Scientist: The target is an SRPBCC family protein from Chloroflexota, possibly a single domain of it: MGKLIHNTASCSVFTYALDVPVLRPLVLSFLTDISRMPEWASNIAKCTQISDGKLEEGSCFEVISSVMGKTLTHEVIIISLNPGFKYTVQSYSGPLPFRIEYNLQDSKKGTFISSKSEIDFSGLGPFISKIVEGFAKNQFEKDHQRLKELLESGI

The starting binder is a nanobody, numbered sequentially along its chain: QVQLQESGGGLVQAGGSLRLSCAGSGRTSSIKLMAWFRQAPGKEREFVSSISWESGFPVYRDSVKGRFTIARDNAANAVYLQMNSLKPEDTAVYYCAAPVRGSSSRYWGQGTQVTVSS

Computed backbone of the complex, before any changes:
Amino acid sequence: MGKLIHNTASCSVFTYALDVPVLRPLVLSFLTDISRMPEWASNIAKCTQISDGKLEEGSCFEVISSVMGKTLTHEVIIISLNPGFKYTVQSYSGPLPFRIEYNLQDSKKGTFISSKSEIDFSGLGPFISKIVEGFAKNQFEKDHQRLKELLESGI
Amino acid sequence: QVQLQESGGGLVQAGGSLRLSCAGSGRTSSIKLMAWFRQAPGKEREFVSSISWESGFPVYRDSVKGRFTIARDNAANAVYLQMNSLKPEDTAVYYCAAPVRGSSSRYWGQGTQVTVSS
């Protein structure tokens, strides 16, 4: 019996909300264009779809990222893709288990985007976990500001 | 090629339990992940759960988290889905699947029907 426990009580949770002047389907199309993630997610160097073909629920991709000068590799799976409304991914391999959920709603301006990221830093030990968590919070906020700028400039 | 065969579906009352099995055969050494999908009548096929072959790390769709448990048996080339606290909304054909690295296709089983009566 395999036992890898992702306990949400031990995860760091980061949330953010944006209201952008872009139609909802276009926002989701940009978010699911995994090759463009490095343009706004600054810790990500490369995203490559593991299986070729259209991105759909169950699709997997490899994420190469950098945390505190160390290169990390995660494999992730799309667990929910409701066209125009929801996009959720979760890692199933890699040193820092994580889950990211985007929910989209129509707004008067265009689209209201809410995101939730859950990252389990506990494998780094209690001291390093707190340091990395603080950096991750700031980077999450900066990345979402960058995402907003890209969407507003006419992706 | 990999062949996948599901079993364990059936009719159960709401609140009941079922255990699905998926046995793999053929060239299974390339499998990195095994997954369960489901499709209800008139709806798109949706992801339910997956398990990493190497690490055993499970992933769940939010609507089943806490109720379903996925497990693997690498020696048997099998995965299992324990489904507890079943709801009528869980009624679907359940499919086992294995994505193949470097391929746009996925190996699929034939499916097993799960029907949850209220």

What does the site look like?

Colleague: It is mostly strands with adjoining loops, where the target's hydrophobic Ile77, Ile79 and Tyr92 lie alongside acidic Asp52, Glu57 and Glu75. Structures and outcomes alike are computational: a prediction, not an assay, decides each verdict. Each candidate is compared with the template, the best design so far.

Scientist: In the binder's CDR2, Ser55 only grazes the target's Tyr92. What does Ser55 to Asn do?

Colleague: The predicted effect is positive, and this becomes the template. Asn grazes target Tyr92 and Ser93. Elsewhere, binder Lys65 meets target His6, while binder Ser103 loses a backbone hydrogen bond to target Asp52. These contacts don't clearly explain the gain.

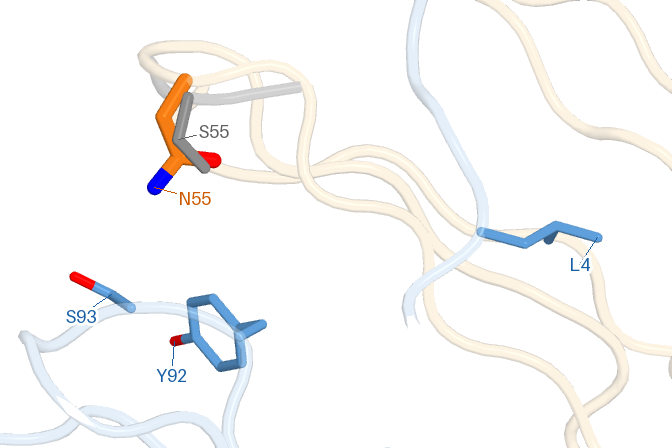
Ser55 to Asn near target Leu4, Tyr92 and Ser93, with the old side chain gray, the new one orange and target residues blue. Each close-up shows one of several predicted models, with close polar atoms joined by dashes; the discussion ignores those that don't recur across predictions.

Scientist: Lys32 in CDR1 has no lasting contact with the target. What about Lys32 to Arg?

Colleague: The predicted effect is neutral, so Lys stays. Arg forms a salt bridge with target Glu75, but the cost of shedding water may offset that attraction.

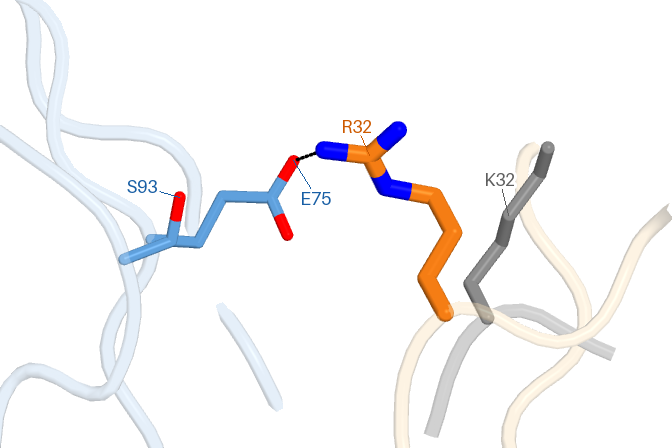
Lys32 to Arg, with target Glu75 and Ser93.

Scientist: Its neighbor Leu33 rests against target Ile77 and Tyr92. And Leu33 to Asp?

Colleague: Strongly negative: the prediction no longer places the binder reliably. A carboxylate probably pays heavily for leaving water to face that hydrophobic pair. Leu stays.

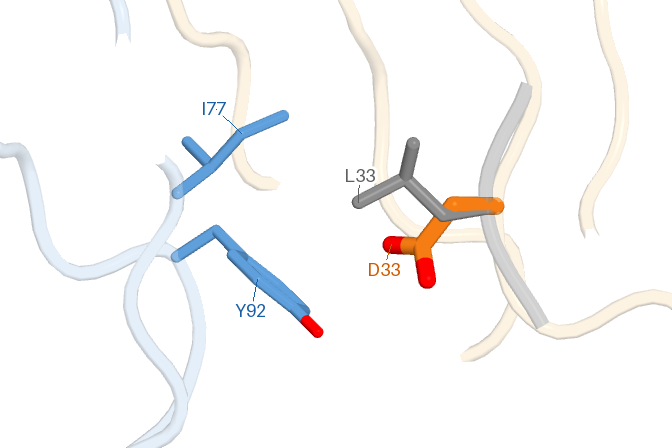
Leu33 to Asp, laid onto the earlier design's pose, with target Ile77 and Tyr92.

Scientist: Val59 in CDR2 lies against target Ile77 and Gln90. How does Val59 to Arg fare?

Colleague: It has a large negative predicted effect and is dropped. Arg hydrogen-bonds to Gln90, but the binder shifts. Despite some new contacts, its Phe47 leaves target Ile77, its Phe57 leaves target Tyr92, and its Arg61 loses a salt bridge to target Glu57. The long, charged side chain likely cannot fit where Val does.

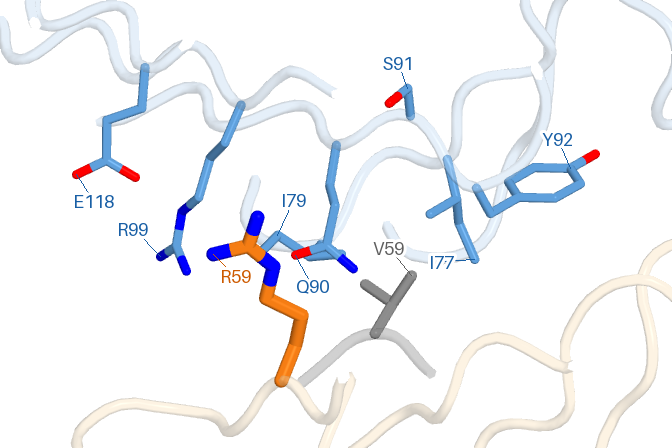
Val59 to Arg, with target residues including Ile77, Ile79, Gln90 and Tyr92.

Scientist: Ser50, also in CDR2, just brushes target Ile77. What happens with Ser50 to Asp?

Colleague: The predicted effect is sharply negative, with no dependable binding arrangement, so Ser stays. Light contact need not mean spare room, and Asp probably forces both bulk and charge against a hydrophobic surface.

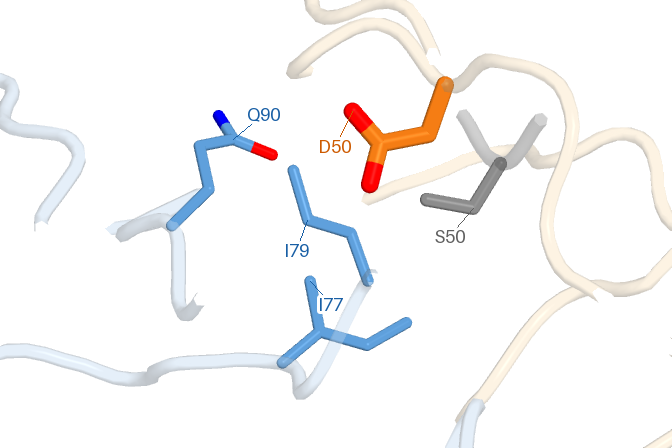
Ser50 to Asp, with target Ile77, Ile79 and Gln90.

Scientist: Gly102 in CDR3 makes a backbone hydrogen bond with target Ile50 in the starting design. What about Gly102 to Phe?

Colleague: That comes out negative in the prediction, and Gly stays. The bond disappears and the ring finds no stable partner. Glycine may permit a backbone shape that Phe resists.

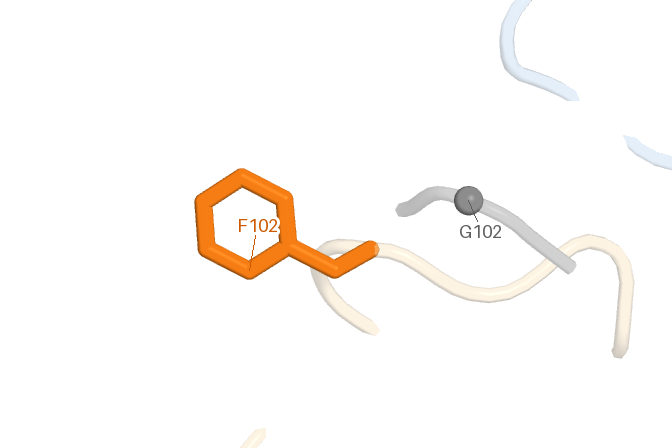
Gly102 to Phe, with the old binder laid onto the new pose and no target residue near enough to draw.

Scientist: Next door, Arg101 has a salt bridge with target Glu75. Does Arg101 to Lys matter?

Colleague: The predicted effect is negligible, and the template keeps Arg. Lys holds no persistent contact, which suggests that this bridge contributes little.

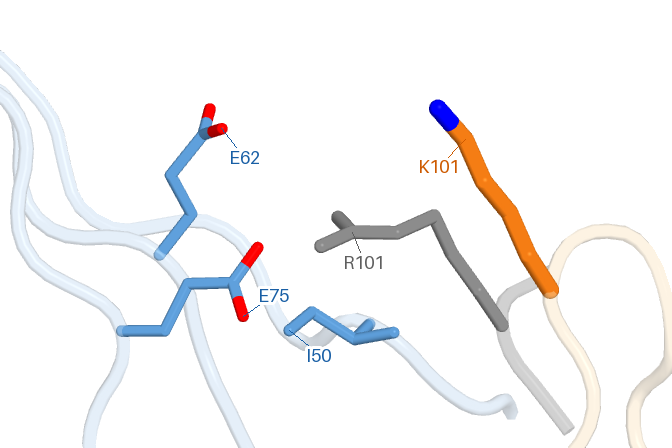
Arg101 to Lys, with target Ile50, Glu62 and Glu75.

Scientist: Pro99 in CDR3 makes no consistent contact with the target. What comes of Pro99 to Leu?

Colleague: A positive predicted effect, so Leu joins Asn55 in the template. It reaches target Cys60, and binder Ser105 gains a hydrogen bond to target Asp52. Leu plausibly covers nonpolar surface that Pro leaves open, though freeing the backbone from proline's ring could also help.

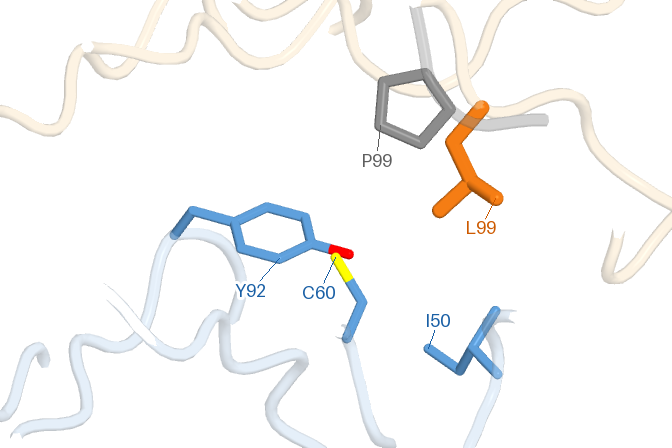
Pro99 to Leu, with target Ile50, Cys60 and Tyr92.

Scientist: Ser104 in CDR3 sits against target Ser51 and Asp52, with a backbone hydrogen bond to Asp52. And Ser104 to Gly?

Colleague: Here the predicted effect is positive, and Gly is carried forward. The backbone bond survives, although binder Ser105 loses its bond to Asp52. Farther off, binder Lys32 meets target Ile50, Leu33 gains contact with target Ile77, and Asn55 hydrogen-bonds to the backbone of target Tyr92. Removing the side chain may let the whole binder settle better.

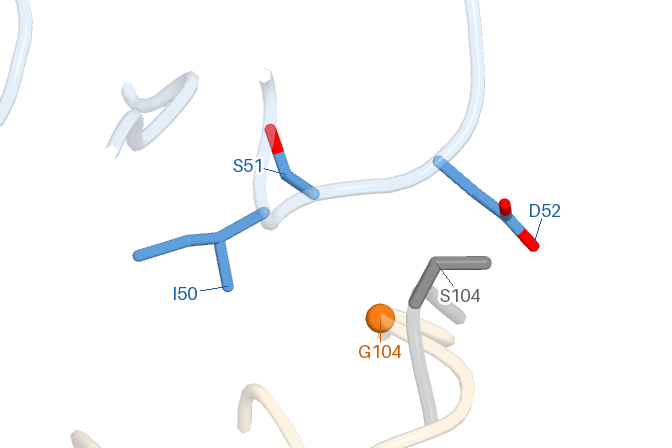
Ser104 to Gly, with target Ile50, Ser51 and Asp52.

Scientist: Arg106 in CDR3 now hydrogen-bonds to the backbone of target Gly58. What does Arg106 to Lys do?

Colleague: Its predicted effect is neutral, so Arg remains. Lys makes a salt bridge with target Glu56 instead, apparently an even trade of polar contacts.

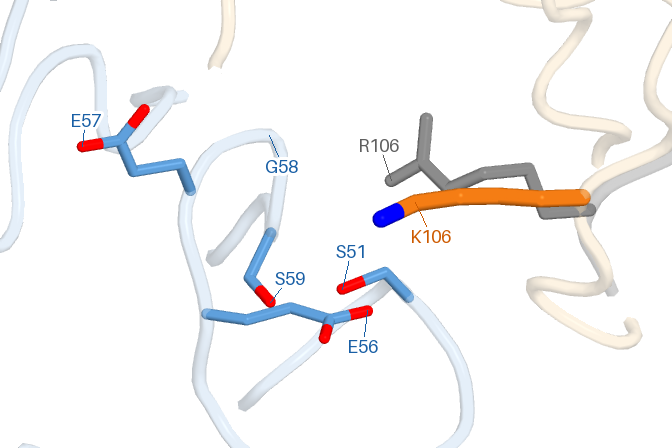
Arg106 to Lys, with target Ser51, Glu56, Glu57, Gly58 and Ser59.

Scientist: Back to binder Asn55, with its bond to the backbone of target Tyr92. What about Asn55 to Gly?

Colleague: The prediction is essentially unchanged, and Asn stays. Gly has no regular contact, but binder Phe57 gains a backbone hydrogen bond with Tyr92 and touches target Pro97, which may compensate. So although Asn improves on Ser earlier, its side chain seems dispensable in this template.

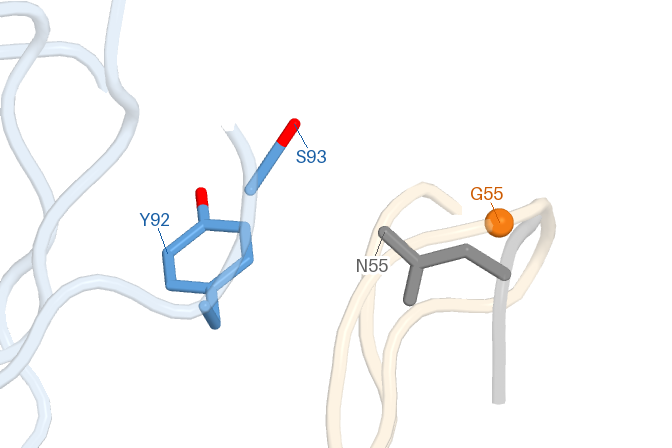
Asn55 to Gly, with target Tyr92 and Ser93.

Scientist: Binder Leu33 lies against target Ile77 and Tyr92. How does Leu33 to Ile compare?

Colleague: The predicted effect is neutral, leaving Leu in place. Ile keeps the Tyr92 contact but not the one with Ile77. Set beside the Asp result, this suggests that hydrophobic character matters more than exact shape.

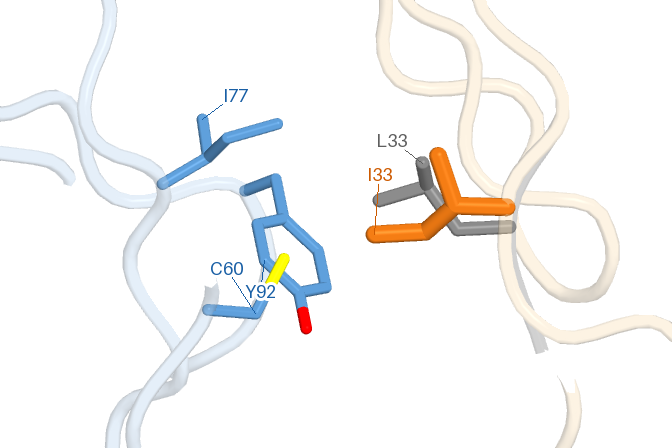
Leu33 to Ile, with target Cys60, Ile77 and Tyr92.

Scientist: Binder Ser50 still only skims target Ile77. What happens with Ser50 to Asn?

Colleague: The predicted effect is negative, so Ser remains. Asn makes fuller contact with Ile77, but despite some gains elsewhere, the three contacts that arrive with Gly104, at binder Lys32, Leu33 and Asn55, are lost. Even uncharged bulk seems to disturb the fit, though less than Asp does.

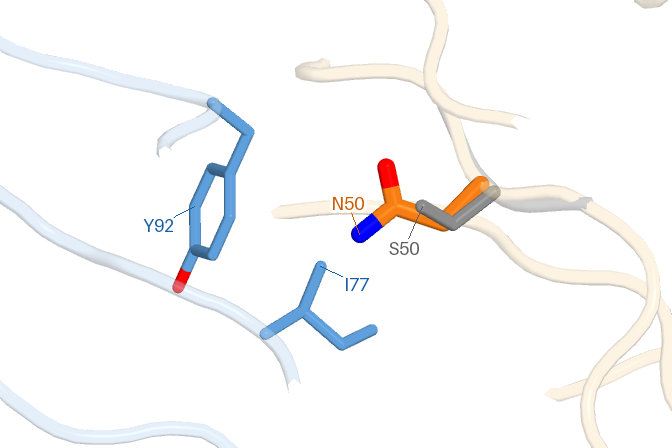
Ser50 to Asn, with target Ile77 and Tyr92.

Scientist: Binder Lys32 now touches target Ile50 and has a salt bridge with Glu75. And Lys32 to Asn?

Colleague: Neither positive nor negative to any real degree, so the template stands. Asn hydrogen-bonds to target Glu75 and Tyr92 and rests against the latter, while binder Arg101 takes over the salt bridge. With Arg also tolerated, position 32 appears to accept varied polar side chains.

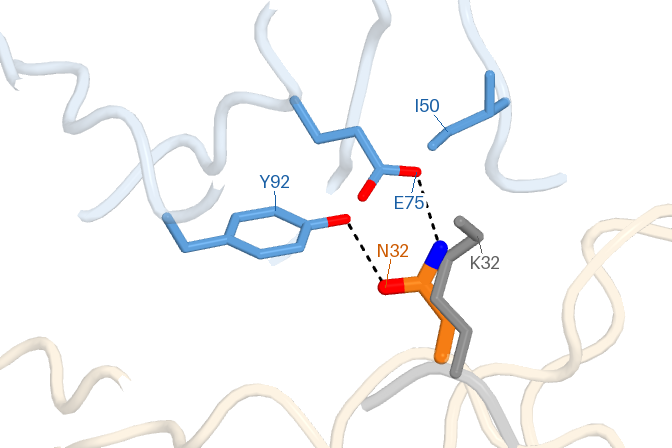
Lys32 to Asn, with target Ile50, Glu75 and Tyr92.

Scientist: What about Ser50 to Arg, at that same light contact with target Ile77?

Colleague: The predicted effect is strongly negative, with no reliable placement of the binder, and the change is dropped. All three replacements are larger than Ser, and the charged ones fare worst regardless of sign. That points to a tight spot where charge is especially costly.

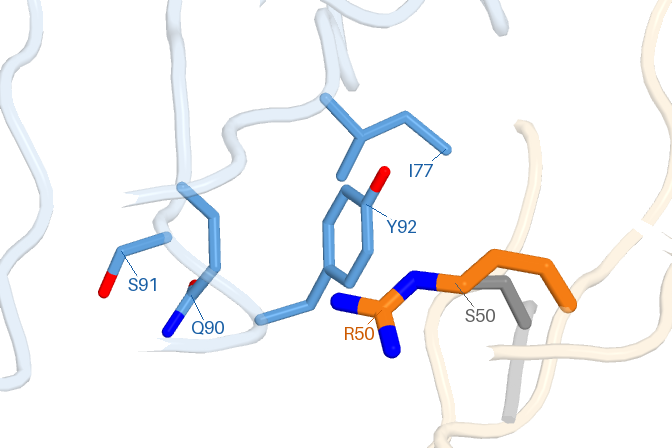
Ser50 to Arg, with target Ile77, Gln90, Ser91 and Tyr92.

Scientist: Binder Gly104 has its backbone hydrogen bond with target Asp52. What does Gly104 to Arg do?

Colleague: This candidate has a negative predicted effect, so Gly stays. Arg keeps that bond, leans on Asp52 and hydrogen-bonds to the backbone of target Gln49. Yet binder Lys32, Leu33 and Asn55 again lose their added contacts. Since Gly beats both Ser and Arg, a side chain here probably hinders seating elsewhere.

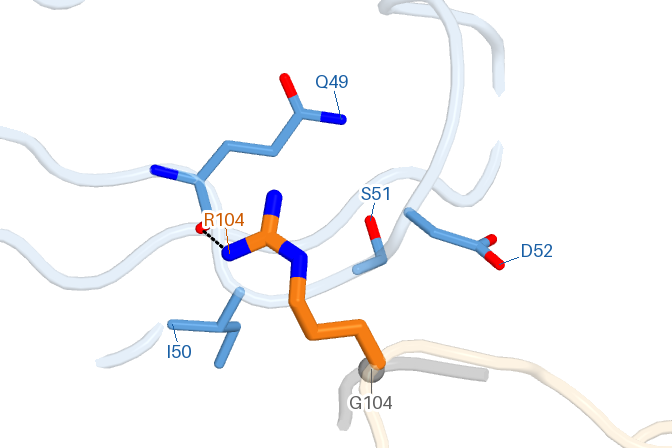
Gly104 to Arg, with target Gln49, Ile50, Ser51 and Asp52.

Scientist: Which design comes out best overall?

Colleague: The one carrying Ser55 to Asn, Pro99 to Leu and Ser104 to Gly. Its predicted effect relative to the start is strongly positive, and its interface is modelled with confidence: QVQLQESGGGLVQAGGSLRLSCAGSGRTSSIKLMAWFRQAPGKEREFVSSISWENGFPVYRDSVKGRFTIARDNAANAVYLQMNSLKPEDTAVYYCAALVRGSGSRYWGQGTQVTVSS

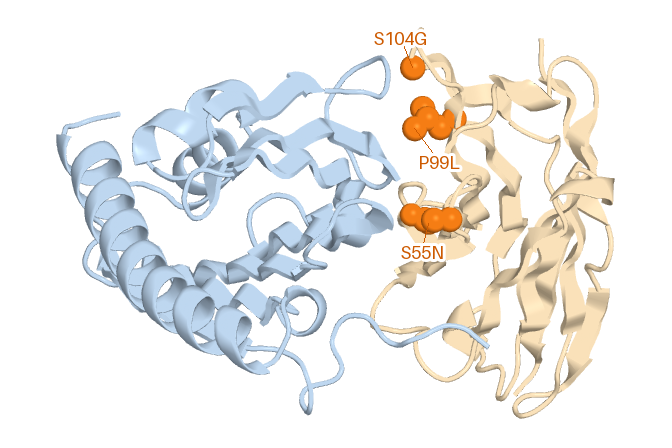
The whole final complex, with the target pale blue, the binder pale orange and side chains that differ from the start as orange spheres.

Scientist: So what does this target want from a binder?

Colleague: The predictions favor hydrophobic cover over the target's Ile77, Ile79 and Tyr92, supplied by binder Leu33, Phe47, Phe57 and Val59, with Ile also acceptable at 33. Binder Arg61 pairs with target Glu57, and binder Asp62 with target Lys86 and Arg99, though neither those positions nor the two phenylalanines are varied here.

In CDR3, they favor Leu99 against target Cys60, Gly at 102, and Gly at 104, whose backbone bonds to target Asp52. Binder position 50 does best as a small Ser, and 55 takes Asn or Gly. Polar swaps at 32, 101 and 106 make little difference, even when a salt bridge appears. What they disfavor is charge against the hydrophobic patch, as with Asp at 33, Arg at 59 or either at 50, and extra bulk at 50, 102 or 104, where any local contact gained seems not to repay the disturbed fit.